# Editing a minibinder against MerR

The target is the regulatory protein MerR from Enterococcus hirae.

Target sequence: MTHKKKIELLIERVQLIEEAESIDYQEVLLVQQPKRLILKASTVATDEQIDFSLKELHKKYEPLLSTNNQNLFGSIIHLEEDPFTYQVFYFCPDLTIKNEDAEILPAGNYLSYSFKGDYEQRKKGIATIMNYLTTHSLHRASPFYESYLIDFHETNKPEEYVTRLEILVES

Starting minibinder: SGLLQRAMQEVLDEQREAKRDGRDIPARAQLVQQAMDLVEQAKKSPLSEVRGLMNRAMALVREALANQ

Folding the sequences together gives this model.
């Protein structure tokens, strides 16, 4: 990889971090999202297994992912489990991909809740979104999606991690 | 948080490595030095000013890349 290409990727990371610093943390926002495609793992992971599962998934789908180092990734959260389990995924920039593990996240209105830190903040976020649905007479139309905006790739301080919860709502 | 300043420092460090490996381009070197000064200023600035300073630094790095 050339220095020019590496610098371009690092600038994209700076832009991501700058955007993260403008987020209204711990607030439920209604956000319009476009159609998005994800490439999912076939198995579920515990919270501790997410990083390993993402690494294995990356190896499987490397030819279909962006060539840059800043592929956006996350998990589908299986709330019915205790503790929660996760089906990890990567966002695929090419919406035309046909693959048995590919899934379309529909365009539409999503509730969005961003938080810093660890697992306890995730639970608070889920509860806050569920309360928002009830209070505003909104109906859930998808599982919870979790996106990892800032993680160990950007910082060695877990208190700086940034995670976004999303859920599609019926209009 | 210092996350934004640390991330920009990685950009500037990589640009410095590129300068050592490439041809001397004085205009690019000046742009990179100006970006480094803005990052140092941002480290000493109130949070309300950090984003503006880092945006200016990023613009200078993009200009330096365009001169490669």
């Amino acid at each position: 990889m050339t220095h020019k290409k590496k610098i371009e990727l690092l600038i994209e990371r700076v832009q991501l971090i700058e955007e993260a610093e403008s987020i209204d943390y711990q607030e439920v926002l209604l956000v319009q999202q476009p159609k998005r495609l994800i490439l999912k793992a076939s198995t579920v992971a515990t919270d501790e297994q997410i990083d390993f599962s993402l690494k294995e998934l990356h190896k499987k789908y490397e030819p279909l992912l962006s060539t840059n180092n800043q592929n956006l990734f996350g998990s589908i959260i299986h709330l019915e489990e205790d503790p929660f389990t996760y089906q990890v995924f990567y966002f695929c920039p090419d919406l035309t991909i046909k693959n048995e593990d590919a899934e379309i996240l529909p365009a539409g209105n999503y509730l969005s809740y961003s938080f810093k830190g660890d697992y306890e903040q995730r639970k608070k976020g889920i509860a806050t979104i569920m309360n928002y649905l009830t209070t505003h007479s909104l109906h859930r139309a998808s599982p919870f999606y979790e996106s990892y905006l800032i993680d160990f790739h950007e910082t060695n301080k877990p208190e700086e991690y940034v995670t976004r919860l999303e859920i599609l709502v019926e209009s | 948080s210092g996350l934004l300043q640390r991330a920009m420092q990685e950009v500037l460090d990589e640009q410095r490595e590129a300068k050592r490996d490439g041809r001397d381009i004085p205009a690019r070197a000046q742009l990179v030095q100006q970006a480094m000064d803005l990052v140092e200023q941002a480290k000493k600035s109130p949070l309300s000013e950090v984003r503006g300073l880092m945006n200016r630094a990023m613009a200078l790095v993009r200009e330096a890349l365009a001169n490669q």

Every structure and binding effect here is predicted by computer, not measured.

## E17K

Q: The binder's Glu17, in helix 1, only grazes the target's His3. Does E17K make a better or a worse binder?

A: A far worse one, by prediction, with no reliable bound structure. Charge reversal may matter, but so faint a contact does not explain the loss.

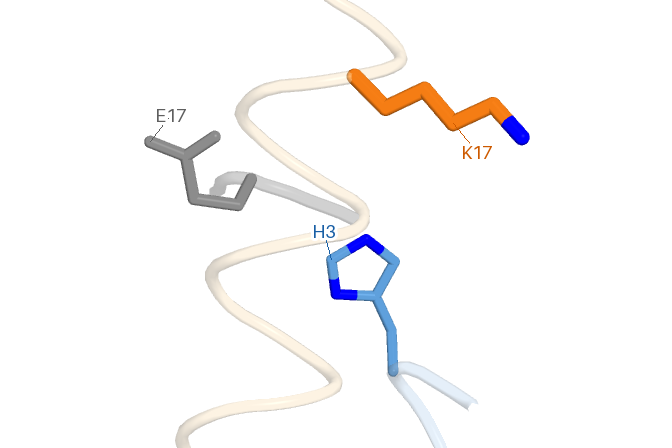
E17K overlaid on the parent's pose near target His3, with the old side chain gray, the new orange and target residues blue. Throughout, dashed lines are the polar contacts of just the one model drawn; the text counts only contacts that most of the models share.

## E14M

Q: The binder's Glu14 hydrogen-bonds to target His3, forms a salt bridge with Lys6 and lies against Ile7 and Leu10. Would E14M mature affinity?

A: No, predicted affinity erodes, and the pose becomes uncertain. Methionine could cover the nonpolar neighbours, but probably cannot replace the carboxylate's polar bonds.

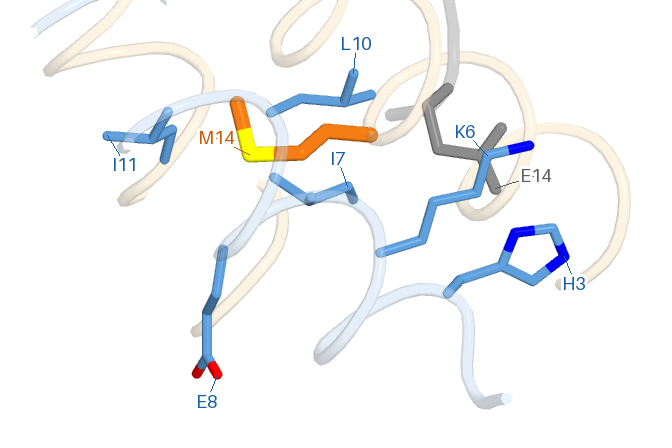
E14M overlaid on the parent's pose near target His3, Lys6, Ile7 and Leu10.

## L3V

Q: Early in helix 1, the binder's Leu3 rests against target Ile17. Does L3V improve binding over the parent?

A: No, predicted binding declines, and no dependable pose emerges. Valine is nonpolar too, so leucine's reach and shape may matter.

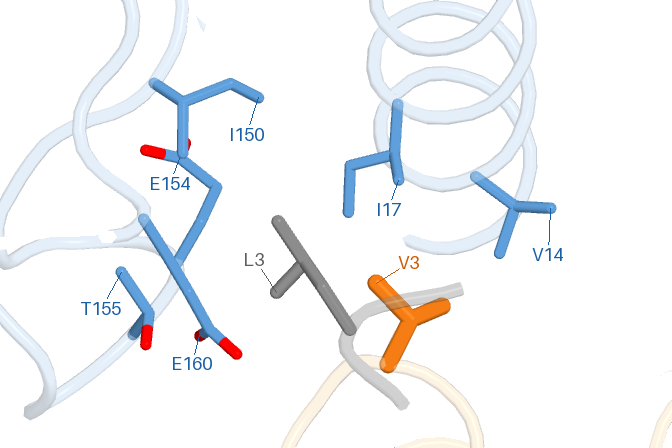
L3V overlaid on the parent's pose near target Val14, Ile17 and Glu160.

## L3Q

Q: Take the same binder leucine, beside target Ile17. Is L3Q better or worse?

A: Worse, in the prediction, again without a trustworthy pose. Glutamine has the length, but its amide is probably a poor partner for isoleucine.

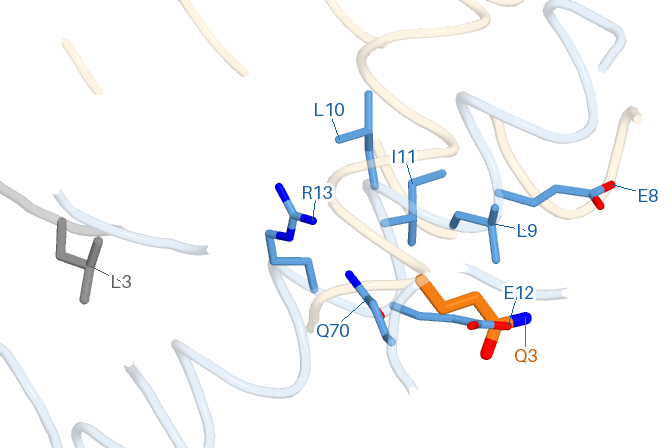
L3Q overlaid on the parent's pose near target Leu10, Ile11 and Arg13.

## L65Q

Q: In helix 3, the binder's Leu65 touches target Lys4 and Ile7. Is L65Q an affinity-maturing edit?

A: No, predicted affinity stays about flat, and the parent stays. Gln65 meets target Gln15 instead, while binder Met58 loses target Val14 and binder Val61 loses target Ile11. The binder seems to shift, trading contacts without profit.

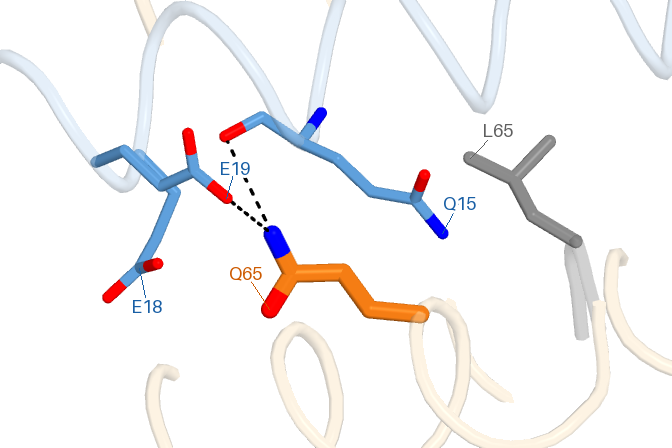
L65Q near target Gln15, Glu18 and Glu19, with the parent overlaid on the new pose.

## V11T

Q: The binder's Val11 nestles against target Leu10 and Ile11. Does the V11T variant bind better?

A: No, modelled binding weakens, and its placement is unreliable. Threonine keeps the shape but swaps a methyl for a hydroxyl, probably costly to bury between hydrocarbon side chains.

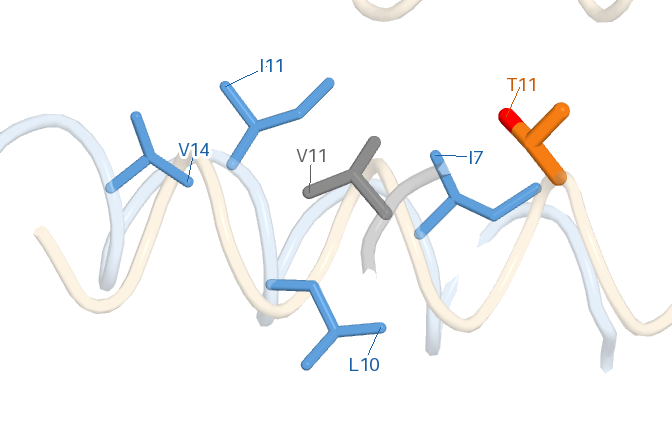
V11T overlaid on the parent's pose near target Leu10 and Ile11.

## Q15M

Q: The binder's Gln15, in helix 1, leans on target Ile7. Does Q15M make a better or a worse binder?

A: A better one, by prediction, and it becomes the parent. Met15 touches the same Ile7, so the likely gain is a nonpolar side chain replacing an amide against a nonpolar partner.

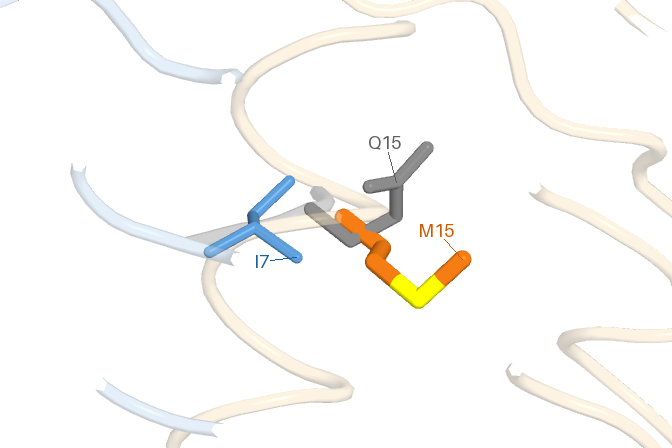
Q15M beside target Ile7.

## A7Y

Q: The binder's Ala7 just brushes target Val14 and Ile17. Would A7Y mature affinity?

A: No, computed affinity falls. Tyr7 reaches target Leu10, Arg13, Ile17 and Glu154, hydrogen-bonding to the backbone of the last. But binder Leu3, Leu4 and Glu10 lose their links to target Glu160, Glu21 and Arg13, respectively. The large ring may crowd its neighbours out of place.

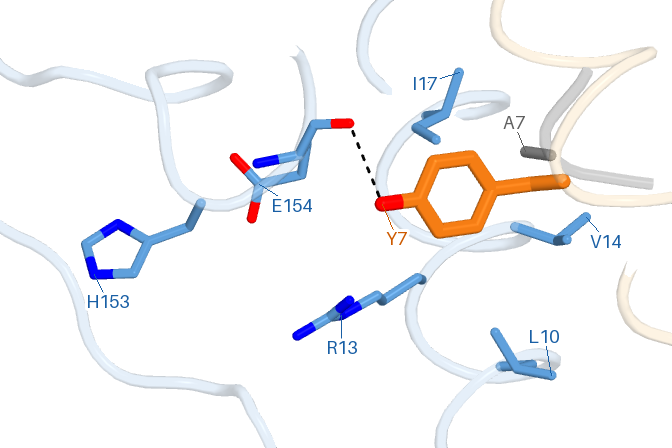
A7Y among target Leu10, Arg13, Ile17 and Glu154.

## L4N

Q: The binder's Leu4 lies against target Ile17, Glu18 and Glu21. Does L4N improve on the parent?

A: No, predicted binding drops sharply, leaving no convincing pose. Polar asparagine probably cannot cover the isoleucine and the glutamates' carbon stems as leucine does.

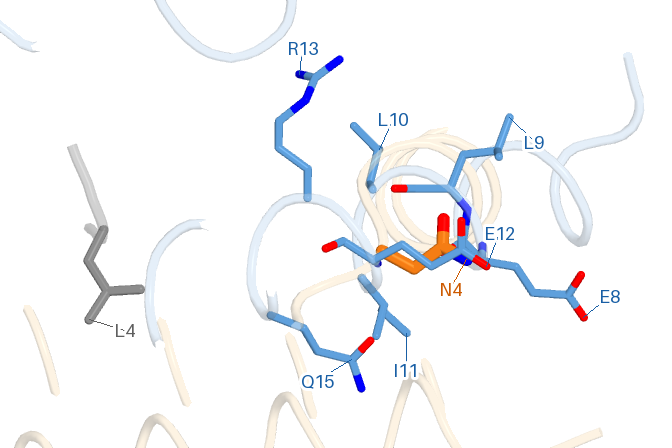
L4N overlaid on the parent's pose near target Leu10, Ile11 and Arg13.

## L3H

Q: In this parent, binder Leu3 touches target Glu160 as well as Ile17. Is L3H better or worse?

A: Far worse, as modelled, with an unsettled pose. Valine, glutamine and a flat, polar ring all fall short, suggesting a need for both leucine's shape and its nonpolar character.

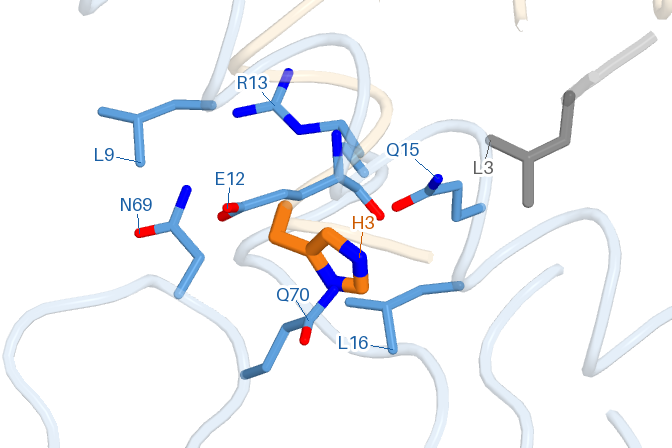
L3H overlaid on the parent's pose near target Glu12, Arg13 and Leu16.

## R6F

Q: The binder's Arg6 forms a salt bridge with target Glu160 but also touches the like-charged Lys157. Would R6F mature affinity?

A: No, predicted affinity erodes badly, and the pose is doubtful. Phenylalanine removes any repulsion, but the salt bridge is probably worth more.

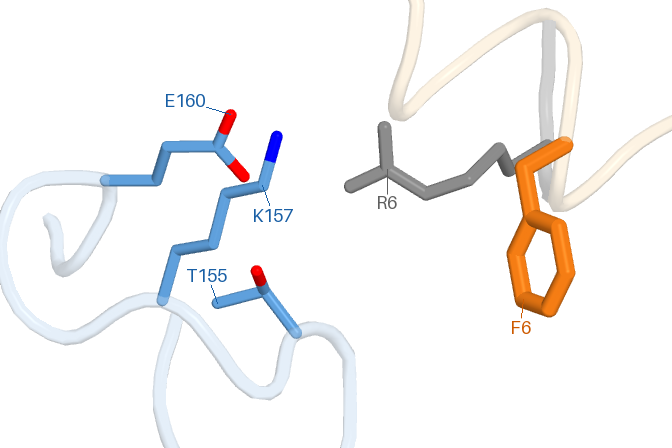
R6F near target Thr155, Lys157 and Glu160.

## I25T

Q: The binder's Ile25 sits in a loop, making no consistent target contact. Does I25T improve binding?

A: Yes, predicted binding improves, and this variant becomes the parent. Thr25 has no lasting target partner either, so the contacts offer no explanation. A more polar residue may simply suit the loop.

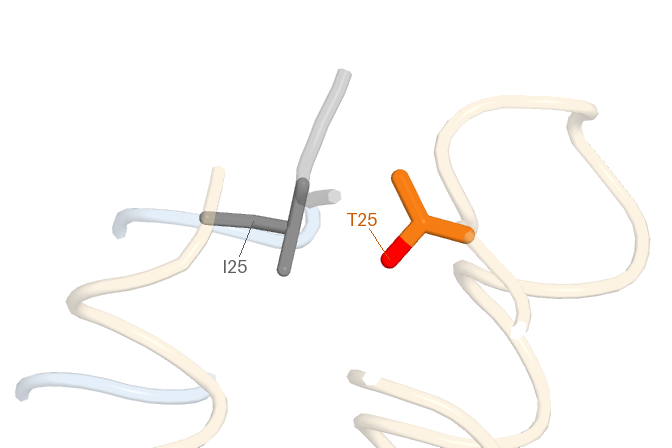
I25T with the parent overlaid on the new pose and no target residue near enough to draw.

## E10D

Q: The binder's Glu10 touches target Leu10 and forms a salt bridge with Arg13. Is E10D better or worse?

A: Better, by prediction, and it is carried forward. Asp10 keeps the bridge but leaves Leu10. Binder Ser1, Ala7 and Asp21 gain contacts with target Glu21, Val14 and His3, respectively, while binder Glu14 loses its bridge to target Lys6 and helix 3 sheds some packing. The shorter acid may let helix 1 settle more favorably.

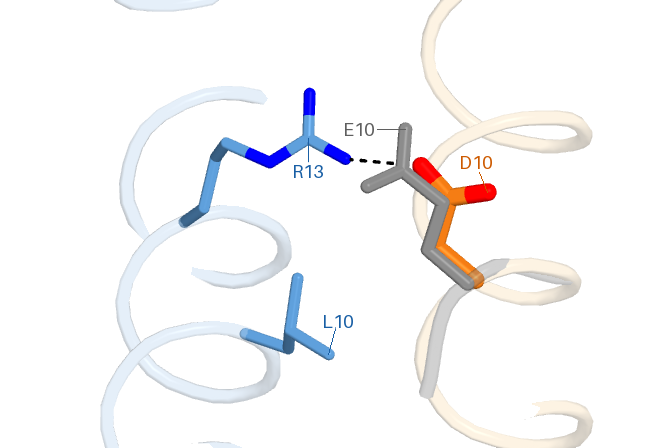
E10D beside target Leu10 and Arg13.

## A66W

Q: In the binder's tail, Ala66 skims target Lys4. Would A66W mature affinity?

A: No, predicted affinity erodes. Trp66 finds no stable partner. Binder Glu14 regains its bridge to target Lys6, but contacts from binder Ser1, Met8 and Asp21 disappear. The ring seems to disturb the fit without adding to it.

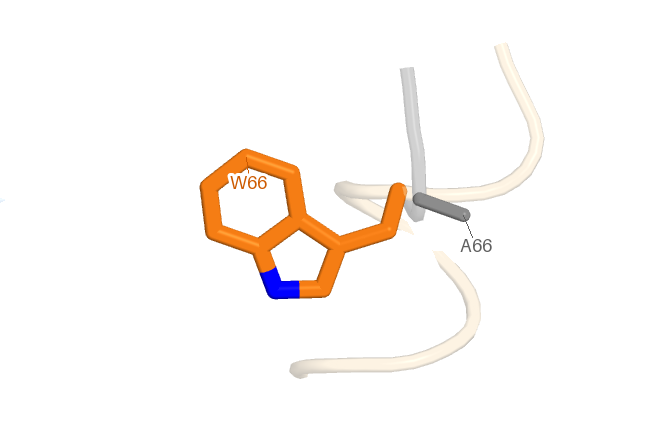
A66W with the parent overlaid on the new pose and no target residue near enough to draw.

## R51Y

Q: In helix 3, the binder's Arg51 forms salt bridges with target Glu18 and Glu19. Does R51Y improve binding?

A: No, computed binding declines. Tyr51 touches and hydrogen-bonds to target Glu21, while binder Leu47 loses target Glu18 and Glu21. Despite some gains elsewhere, a neutral ring probably serves this acidic patch less well than a positive charge.

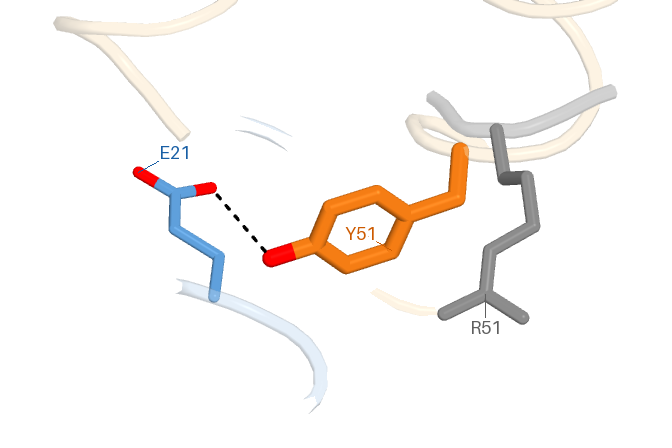
R51Y beside target Glu21, with the parent overlaid on the new pose.

## M15Q

Q: The binder's Met15 rests on target Ile7. Does restoring glutamine, M15Q, make a better or a worse binder?

A: A far worse one, in the prediction, with no credible pose. The reversal supports the inference that Ile7 prefers a nonpolar partner, even with Thr25 and Asp10 in place.

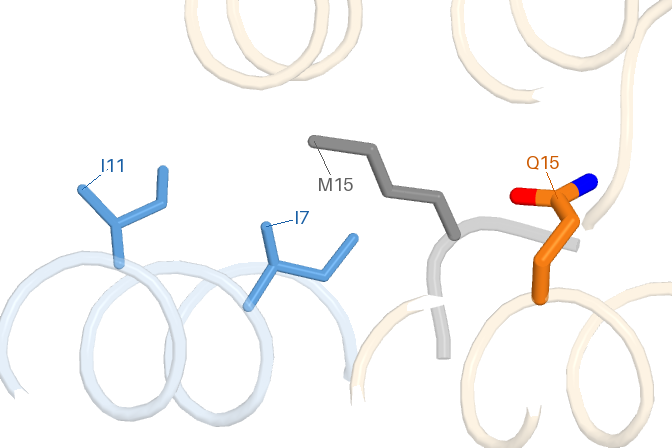
M15Q near target Ile7 and Ile11.

## M58Q

Q: In helix 3, the binder's Met58 lies against target Glu8 and Ile11. Would M58Q mature affinity?

A: No, predicted affinity falls steeply. Gln58 hydrogen-bonds to target Glu18 instead, and binder Ser1, Ala7 and Asp21 lose contacts, although binder Glu14 recovers its salt bridge. The new polar bonds probably cannot repay the lost nonpolar cover over target Ile11.

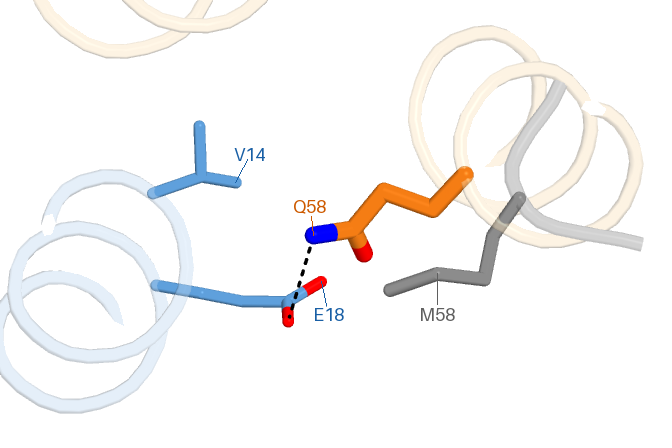
M58Q near target Val14 and Glu18, with the parent overlaid on the new pose.

## The final design

The best design carries Q15M, I25T and E10D. It is predicted to bind far better than the starting design, with a confidently modelled interface.

Final sequence: SGLLQRAMQDVLDEMREAKRDGRDTPARAQLVQQAMDLVEQAKKSPLSEVRGLMNRAMALVREALANQ

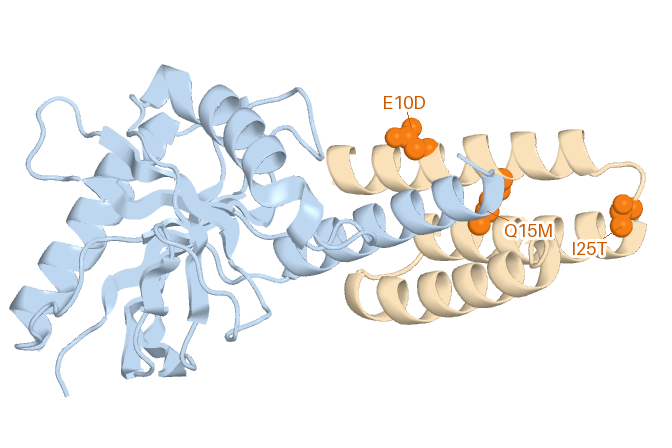
The final complex, with the target pale blue, the binder pale orange and side chains that differ from the start as orange spheres.

## What does this target want?

The predictions favor nonpolar cover for the helical stripe of target Ile7, Leu10, Ile11, Val14 and Ile17. The binder supplies it with Leu3, Leu4, Val11, Met15 and Met58, and polar replacements fare worse at all five. Position 7 does better with small alanine than with tyrosine.

Around that stripe, they favor matched polar partners: binder Arg6 for target Glu160, binder Arg51 for target Glu18 and Glu19, the short binder Asp10 for target Arg13, and binder Glu14 for target His3. Away from the interface, the binder's loop does better with Thr25, for reasons that remain unclear.

The predictions disfavor shortening binder Leu3, reversing the charge of binder Glu17, trading either of those arginines for an aromatic ring, and putting tryptophan at binder position 66. A new hydrogen bond or salt bridge is no guarantee of progress, since several variants gain one and still lose predicted affinity.